# Shaping a nanobody against Ubiquitin-related modifier 1 homolog

The surface this nanobody covers on Ubiquitin-related modifier 1 homolog spans several strands, their adjoining loops and part of a helix, with both nonpolar and acidic side chains.

Target sequence: MTTLELQFGGGLEALFSHKKQMEVRVPDESVRTIKDLIEYIRTTLIRERHDMFISQGTLRPGILVLVNDVDWELVDAREYVLKEGDHISFISTLHGG

Starting nanobody: EVQLVESGGGLVQPGGSLRLSCAASGRTLSDYYLAWFRQAPGQEREFVAGIIWSVAFTLYADSVRGRFTNSRDNSKNTLYLQMNSLRAEDTAVYYCAARELRGGGSYRDENYFKYWGQGTLVTVSS

The two are predicted to dock like this:
């Protein structure tokens, strides 16, 4: 099991009963990378309006992903290997104004 | 180009409060990330707090979380830093900085920020 701190913003918190932050424990056999984490969130944590998070099999365009406050593109993006205590943030930037 | 002007610095007692302002001009800020950095004498400049302008999503350094509040007024193009429970270690020149939101990299590393204000001095002393 890997323990993560997830943050959601820019309107995405609506998918999680308006929780902006949550601690989750993921099975490290099947959830090793951020790619795996995205699928876990889609299937396990989101109950409705999945299209606010996933579009055409990938994260909806306009969602910014931060790994410990660094843009995930700097740390291998979808292939980043999750570590105990990581802070992973998903922020929709196309709904603000 | 983005112009940034800080104000609100001054002398304050330990445990006191102070609010900094950063007035921004030159462009609409909807595609920008703005942040406060600070530099104490003999130290490297360090991240304090940042905000994704369009959605007001905030990031904080661990050293200030719970004591400082980052916010913005979209109609005035102004970033605010409310500093509460001030300590001697908060003494520094505080800088407002801006970068484009998109473009990758770190939101805490000063080297990714293109636009900088001139700084405003905060002194916490009894």
């Amino acid at each position: 099991m890997t323990t993560l701190e997830l943050q959601f913003g820019g309107g995405l918190e609506a998918l999680f009963s308006h929780k902006k932050q949550m601690e989750v424990r993921v099975p490290d056999e099947s959830v090793r990378t951020i790619k795996d984490l995205i699928e876990y969130i889609r299937t396990t944590l989101i109950r409705e309006r999945h299209d606010m998070f996933i579009s055409q099999g990938t994260l909806r365009p306009g969602i910014l992903v931060l790994v410990n406050d660094v843009d995930w593109e700097l740390v291998d993006a979808r292939e980043y290997v999750l570590k105990e205590g990581d802070h992973i943030s998903f922020i929709s930037t196309l709904h603000g104004g | 180009e983005v112009q940034l002007v800080e104000s609100g610095g001054g002398l304050v007692q330990p445990g006191g409060s102070l609010r900094l302002s950063c007035a921004a001009s030159g462009r609409t800020l909807s595609d920008y990330y703005l942040a406060w950095f600070r530099q104490a004498p003999g130290q490297e400049r360090e991240f304090v707090a940042g905000i994704i302008w369009s959605v007001a999503f905030t990031l904080y350094a661990d050293s200030v979380r719970g004591r400082f509040t980052n916010s913005r007024d979209n109609s005035k193009n102004t970033l605010y830093l409310q500093m509460n429970s001030l300590r001697a270690e908060d003494t520094a020149v505080y800088y407002c900085a801006a970068r484009e939101l998109r473009g990758g990299g770190s939101y805490r590393d000063e080297n990714y920020f293109k636009y900088w204000g001139q700084g405003t001095l905060v002194t916490v002393s009894s």

All structures here are predicted, and every verdict on binding is computed from their interfaces rather than measured. Numbering runs sequentially along each chain instead of following an antibody scheme. Mutations are always in the binder, within its CDR loops.

## 1. S106E

What happens when S106E puts a negative charge into CDR3?

Prediction: The candidate is expected to be a weaker binder than the starting design. S106 only grazes target V70 and L74, and with glutamate the complex cannot be placed reliably. Repulsion from the target's nearby D69 and D71 is one possible cause.

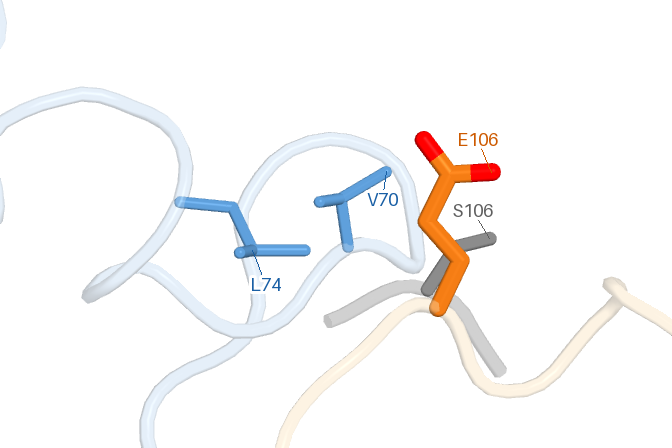
S106E beside target V70 and L74, with the old side chain in gray, the new one in orange and target residues in blue. Here and below, any dashes link polar atoms that lie close in one sampled model; the discussion ignores those that don't recur across predictions.

## 2. L101K and Y107M

How does CDR3 respond to L101K together with Y107M?

Prediction: A large predicted loss. In the starting design, L101 rests against target T93, and Y107 against target L66 and D71. The candidate has no dependable pose. Disrupted packing may be responsible, through either mutation or both.

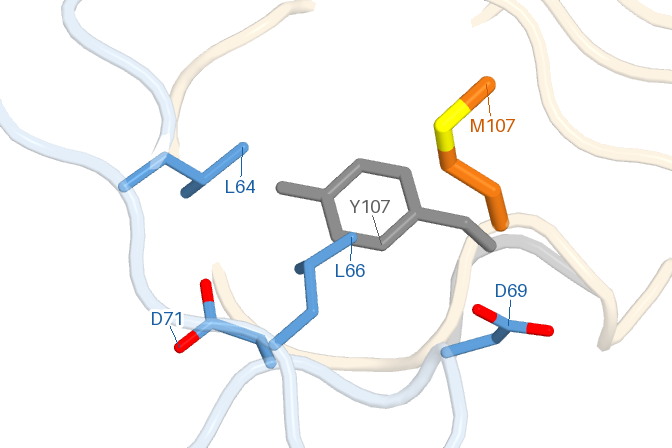
Y107M, with the candidate laid onto the earlier design's pose, near target L64, L66, D69 and D71.

## 3. Y112R

Does Y112R, late in CDR3, make a difference?

Prediction: Expected binding is about the same, so the starting design stays. Tyrosine merely brushes target L74, and arginine finds no consistent partner, which suggests a peripheral position.

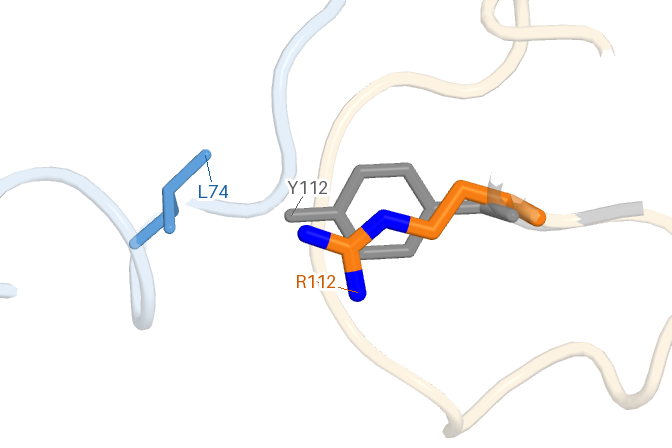
Y112R near target L74.

## 4. R102S

What if R102S shortens a CDR3 side chain and removes its charge?

Prediction: This is expected to hurt. R102 hydrogen-bonds to target T93 and the backbone of target G62. Serine is probably too short to do the same, and the candidate's placement is uncertain.

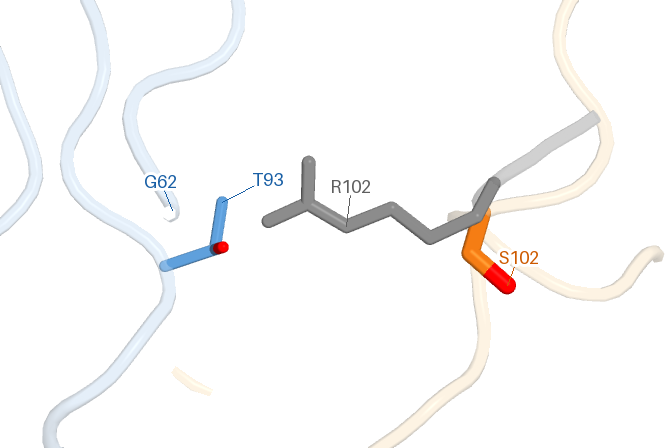
R102S with target G62 and T93.

## 5. S54E

How does a glutamate fare in CDR2, as S54E?

Prediction: The modelled interface improves, making this the best design so far. S54 has a backbone hydrogen bond with target G97, whereas E54 lies against target H95. The longer side chain may offer a better fit to the target's tail.

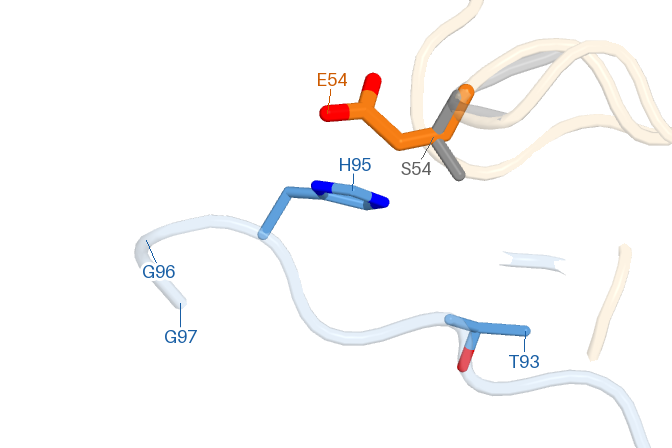
S54E alongside target T93, H95, G96 and G97.

## 6. Y107R

With E54 in place, what does Y107R do in CDR3?

Prediction: The modelled interface deteriorates sharply. Arginine keeps the backbone hydrogen bond to target D69 and forms a salt bridge with target D71, but gives up tyrosine's packing against target L66.

Elsewhere, binder L101, R102 and G105 lose contacts with target T93, G62 and D71, respectively, while binder D31 and E54 gain some along the tail. A new charge pair apparently cannot make up for lost nonpolar packing and a disturbed loop.

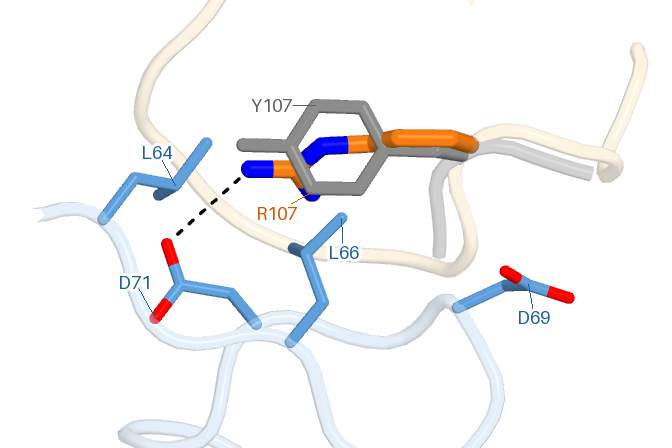
Y107R among target L64, L66, D69 and D71.

## 7. L101I and G105E

What follows from pairing L101I with G105E in CDR3?

Prediction: The candidate is expected to be a much weaker binder. L101 sits against target L64 and T93, and G105 shares a backbone hydrogen bond with target D71. No reliable pose emerges after the mutations. Altered branching could spoil the fit, or glutamate could be repelled by the acidic surface.

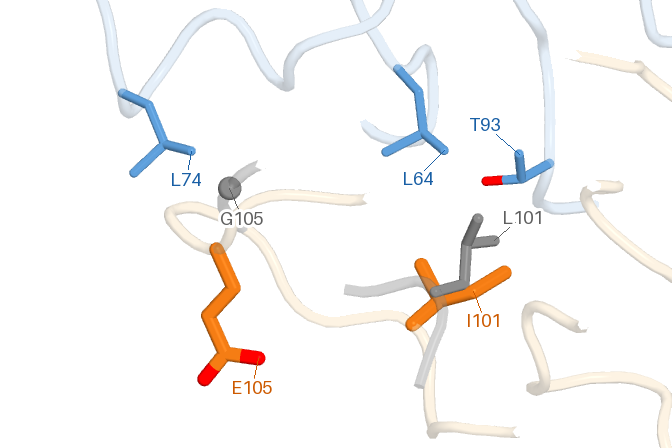
G105E and L101I with target L64, L74 and T93.

## 8. E54S, G104F and Y107L

Suppose E54S restores the CDR2 serine while CDR3 takes G104F and Y107L: what then?

Prediction: A predicted gain, and all three are carried forward. L107 preserves the packing against target L66 and the backbone bond to target D69, though it no longer leans on target D71. F104 skims target D71, as glycine did, and also L74. S54 leaves target H95 and only grazes T93.

Binder R102 trades its hydrogen bonds for packing against target L64 and a salt bridge with target D71, while binder L101 moves off target T93. Perhaps the smaller leucine frees that aspartate for R102, but no single mutation can take the credit.

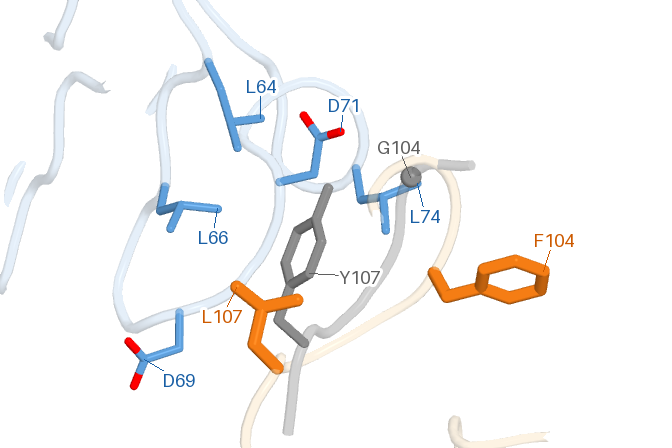
Y107L and G104F near target L64, L66, D69, D71 and L74.

## 9. E100L and R108K

Where do E100L and R108K, both in CDR3, take the design?

Prediction: The result is expected to be a stronger binder and becomes the best design so far. K108 retains arginine's packing and salt bridge with target D69, and position 100 has no stable target contact before or after. The contacts do not explain the gain.

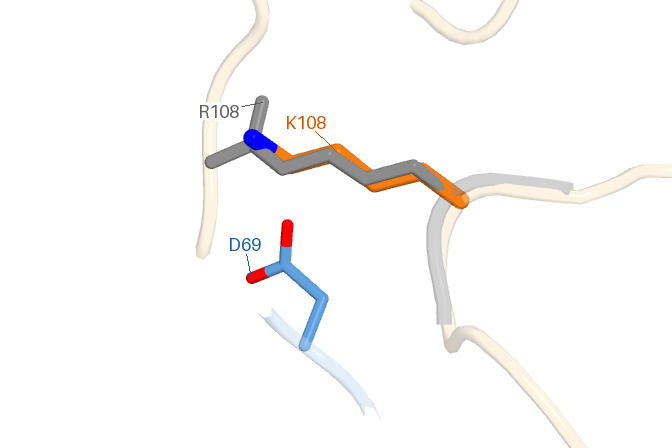
R108K beside target D69.

## 10. G105Y, S106T and L107I

What about three consecutive CDR3 mutations, G105Y, S106T and L107I?

Prediction: Together they are expected to hurt badly. G105 and S106 lightly touch target D69 and V70, while L107 engages target L66 and the D69 backbone. The candidate cannot be positioned with confidence. Losing a flexible glycine and adding two beta-branched residues may distort the loop.

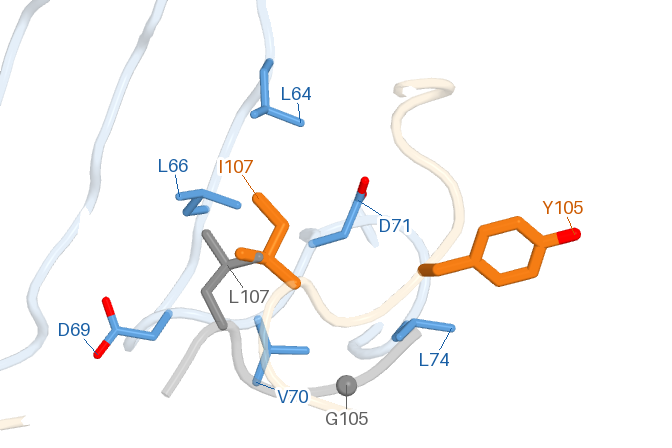
L107I and G105Y with target L64, L66, D69, V70, D71 and L74.

## 11. L101Y and R102Y

How do two aromatic rings, from L101Y and R102Y, suit CDR3?

Prediction: A steep predicted loss. Both original residues pack against target L64, and neither tyrosine does. Y101 settles on target T93, while Y102 has only a glancing contact with target D71 in place of the salt bridge. Binder I52 also loses its packing against target I91. These losses plausibly add up.

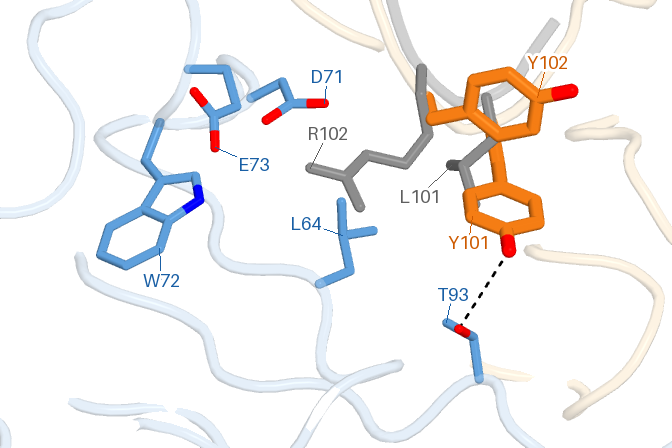
R102Y and L101Y near target L64, D71, W72, E73 and T93.

## 12. V55T and R102H

What comes of V55T in CDR2 with R102H in CDR3?

Prediction: The modelled interface deteriorates greatly, leaving no trustworthy pose. Threonine adds a hydroxyl where V55 meets target G10. Histidine, shorter and mostly neutral, is unlikely to reproduce arginine's salt bridge with target D71. Either change could contribute.

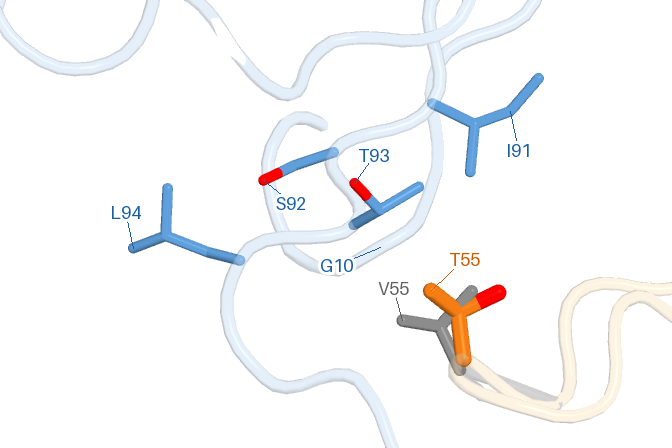
V55T with target G10, I91, S92, T93 and L94.

## 13. S54Y, R102W and G103I

What is the effect of larger side chains, with S54Y in CDR2 and R102W and G103I in CDR3?

Prediction: Much weaker binding is expected. S54 and G103 scarcely meet the target, whereas R102 engages target L64 and D71. Removing its charge is a plausible cause, as is crowding, but the candidate's pose is too uncertain to tell.

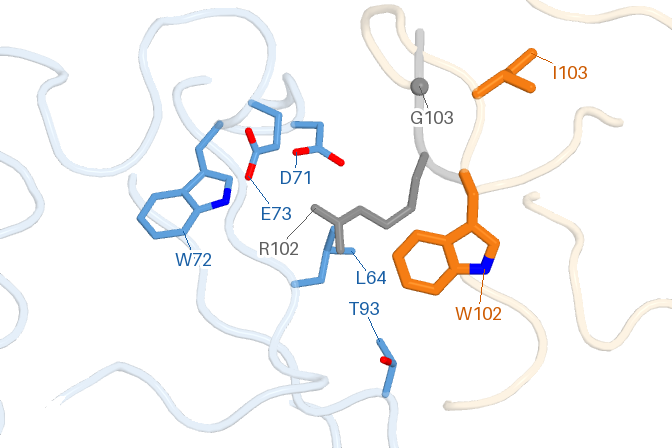
R102W and G103I near target L64, D71, W72, E73 and T93.

## 14. K108I

What if K108I makes this CDR3 position nonpolar?

Prediction: The predicted loss is large. Isoleucine still lies against target D69 but cannot form lysine's salt bridge. New packing between binder F104 and target L74 does not compensate, which suggests that the positive charge matters here.

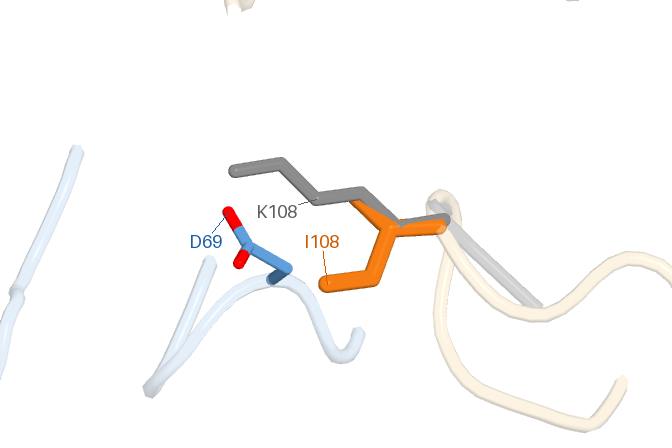
K108I beside target D69.

## 15. D31Y, F57N and L59K

How do D31Y in CDR1 and F57N and L59K in CDR2 play out?

Prediction: The combination is expected to hurt. Position 31 remains without a steady target partner. F57 covers target G9 and I91, while N57 keeps only I91. Where L59 just brushed target D69, K59 forms a salt bridge with it and hydrogen-bonds to target Q7 and S89. Binder F104 also gains packing against target L74. Losing the aromatic ring may outweigh these additions, though its effect is not isolated.

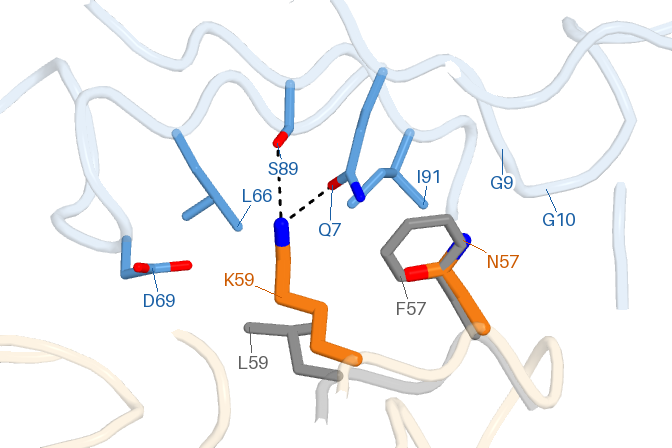
F57N and L59K among target Q7, G9, G10, L66, D69, S89 and I91.

## 16. I52L, L59K and L107K

What happens when I52L and L59K in CDR2 accompany L107K in CDR3?

Prediction: This candidate is expected to be a far weaker binder. K59 makes the same polar contacts, and F104 again meets target L74. However, L52 only skims target L64 and I91, where I52 packed against I91. K107 keeps the backbone bond to target D69 but shifts its packing there from L66, and binder R102 slips off target L64. Added polar contacts seem a poor exchange for this nonpolar packing.

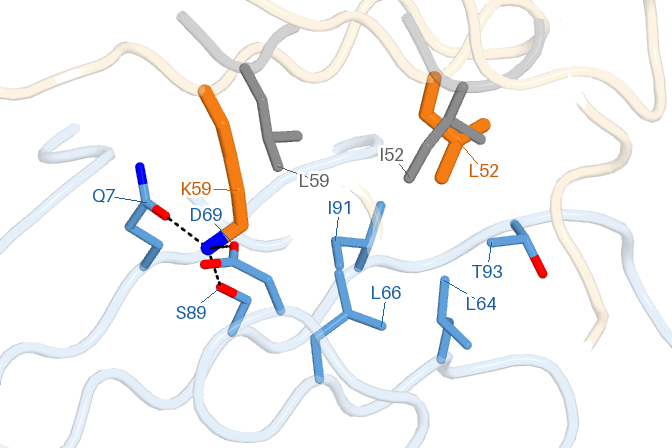
L59K and I52L with target Q7, L64, L66, D69, S89, I91 and T93.

## What does this target want from a binder?

The best design overall is candidate 9, which differs from the start by E100L, G104F, Y107L and R108K. Its interface is confidently modelled, and it is expected to be a much stronger binder than the starting nanobody.

Final sequence: EVQLVESGGGLVQPGGSLRLSCAASGRTLSDYYLAWFRQAPGQEREFVAGIIWSVAFTLYADSVRGRFTNSRDNSKNTLYLQMNSLRAEDTAVYYCAARLLRGFGSLKDENYFKYWGQGTLVTVSS

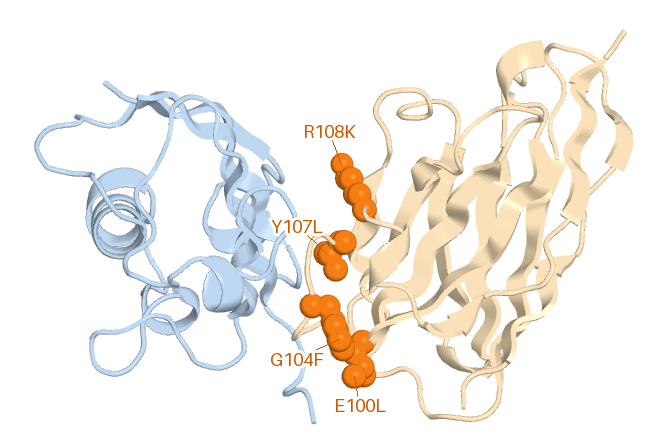
The whole final complex, with the target in pale blue, the binder in pale orange and side chains that differ from the start as orange spheres.

The predictions favor nonpolar cover over the target's strands and an adjoining glycine. In CDR2, I52 and F57 meet target I91, while F57 and V55 lie over target G9 and G10. In CDR3, L101 covers target L64, and L107 covers target L66 while its backbone bonds to target D69.

They also favor long, positive side chains at two binder positions: R102 facing target D71, and lysine or arginine at 108 facing target D69.

They argue against removing either charge, placing glutamate at 106, or putting a positive residue at 107. Replacing G105 or the nonpolar residues at 52, 55, 57 and 101 also looks unfavorable, though that evidence comes only from combined mutations. In these models, an extra salt bridge does not pay when it comes at the cost of packing on the strands.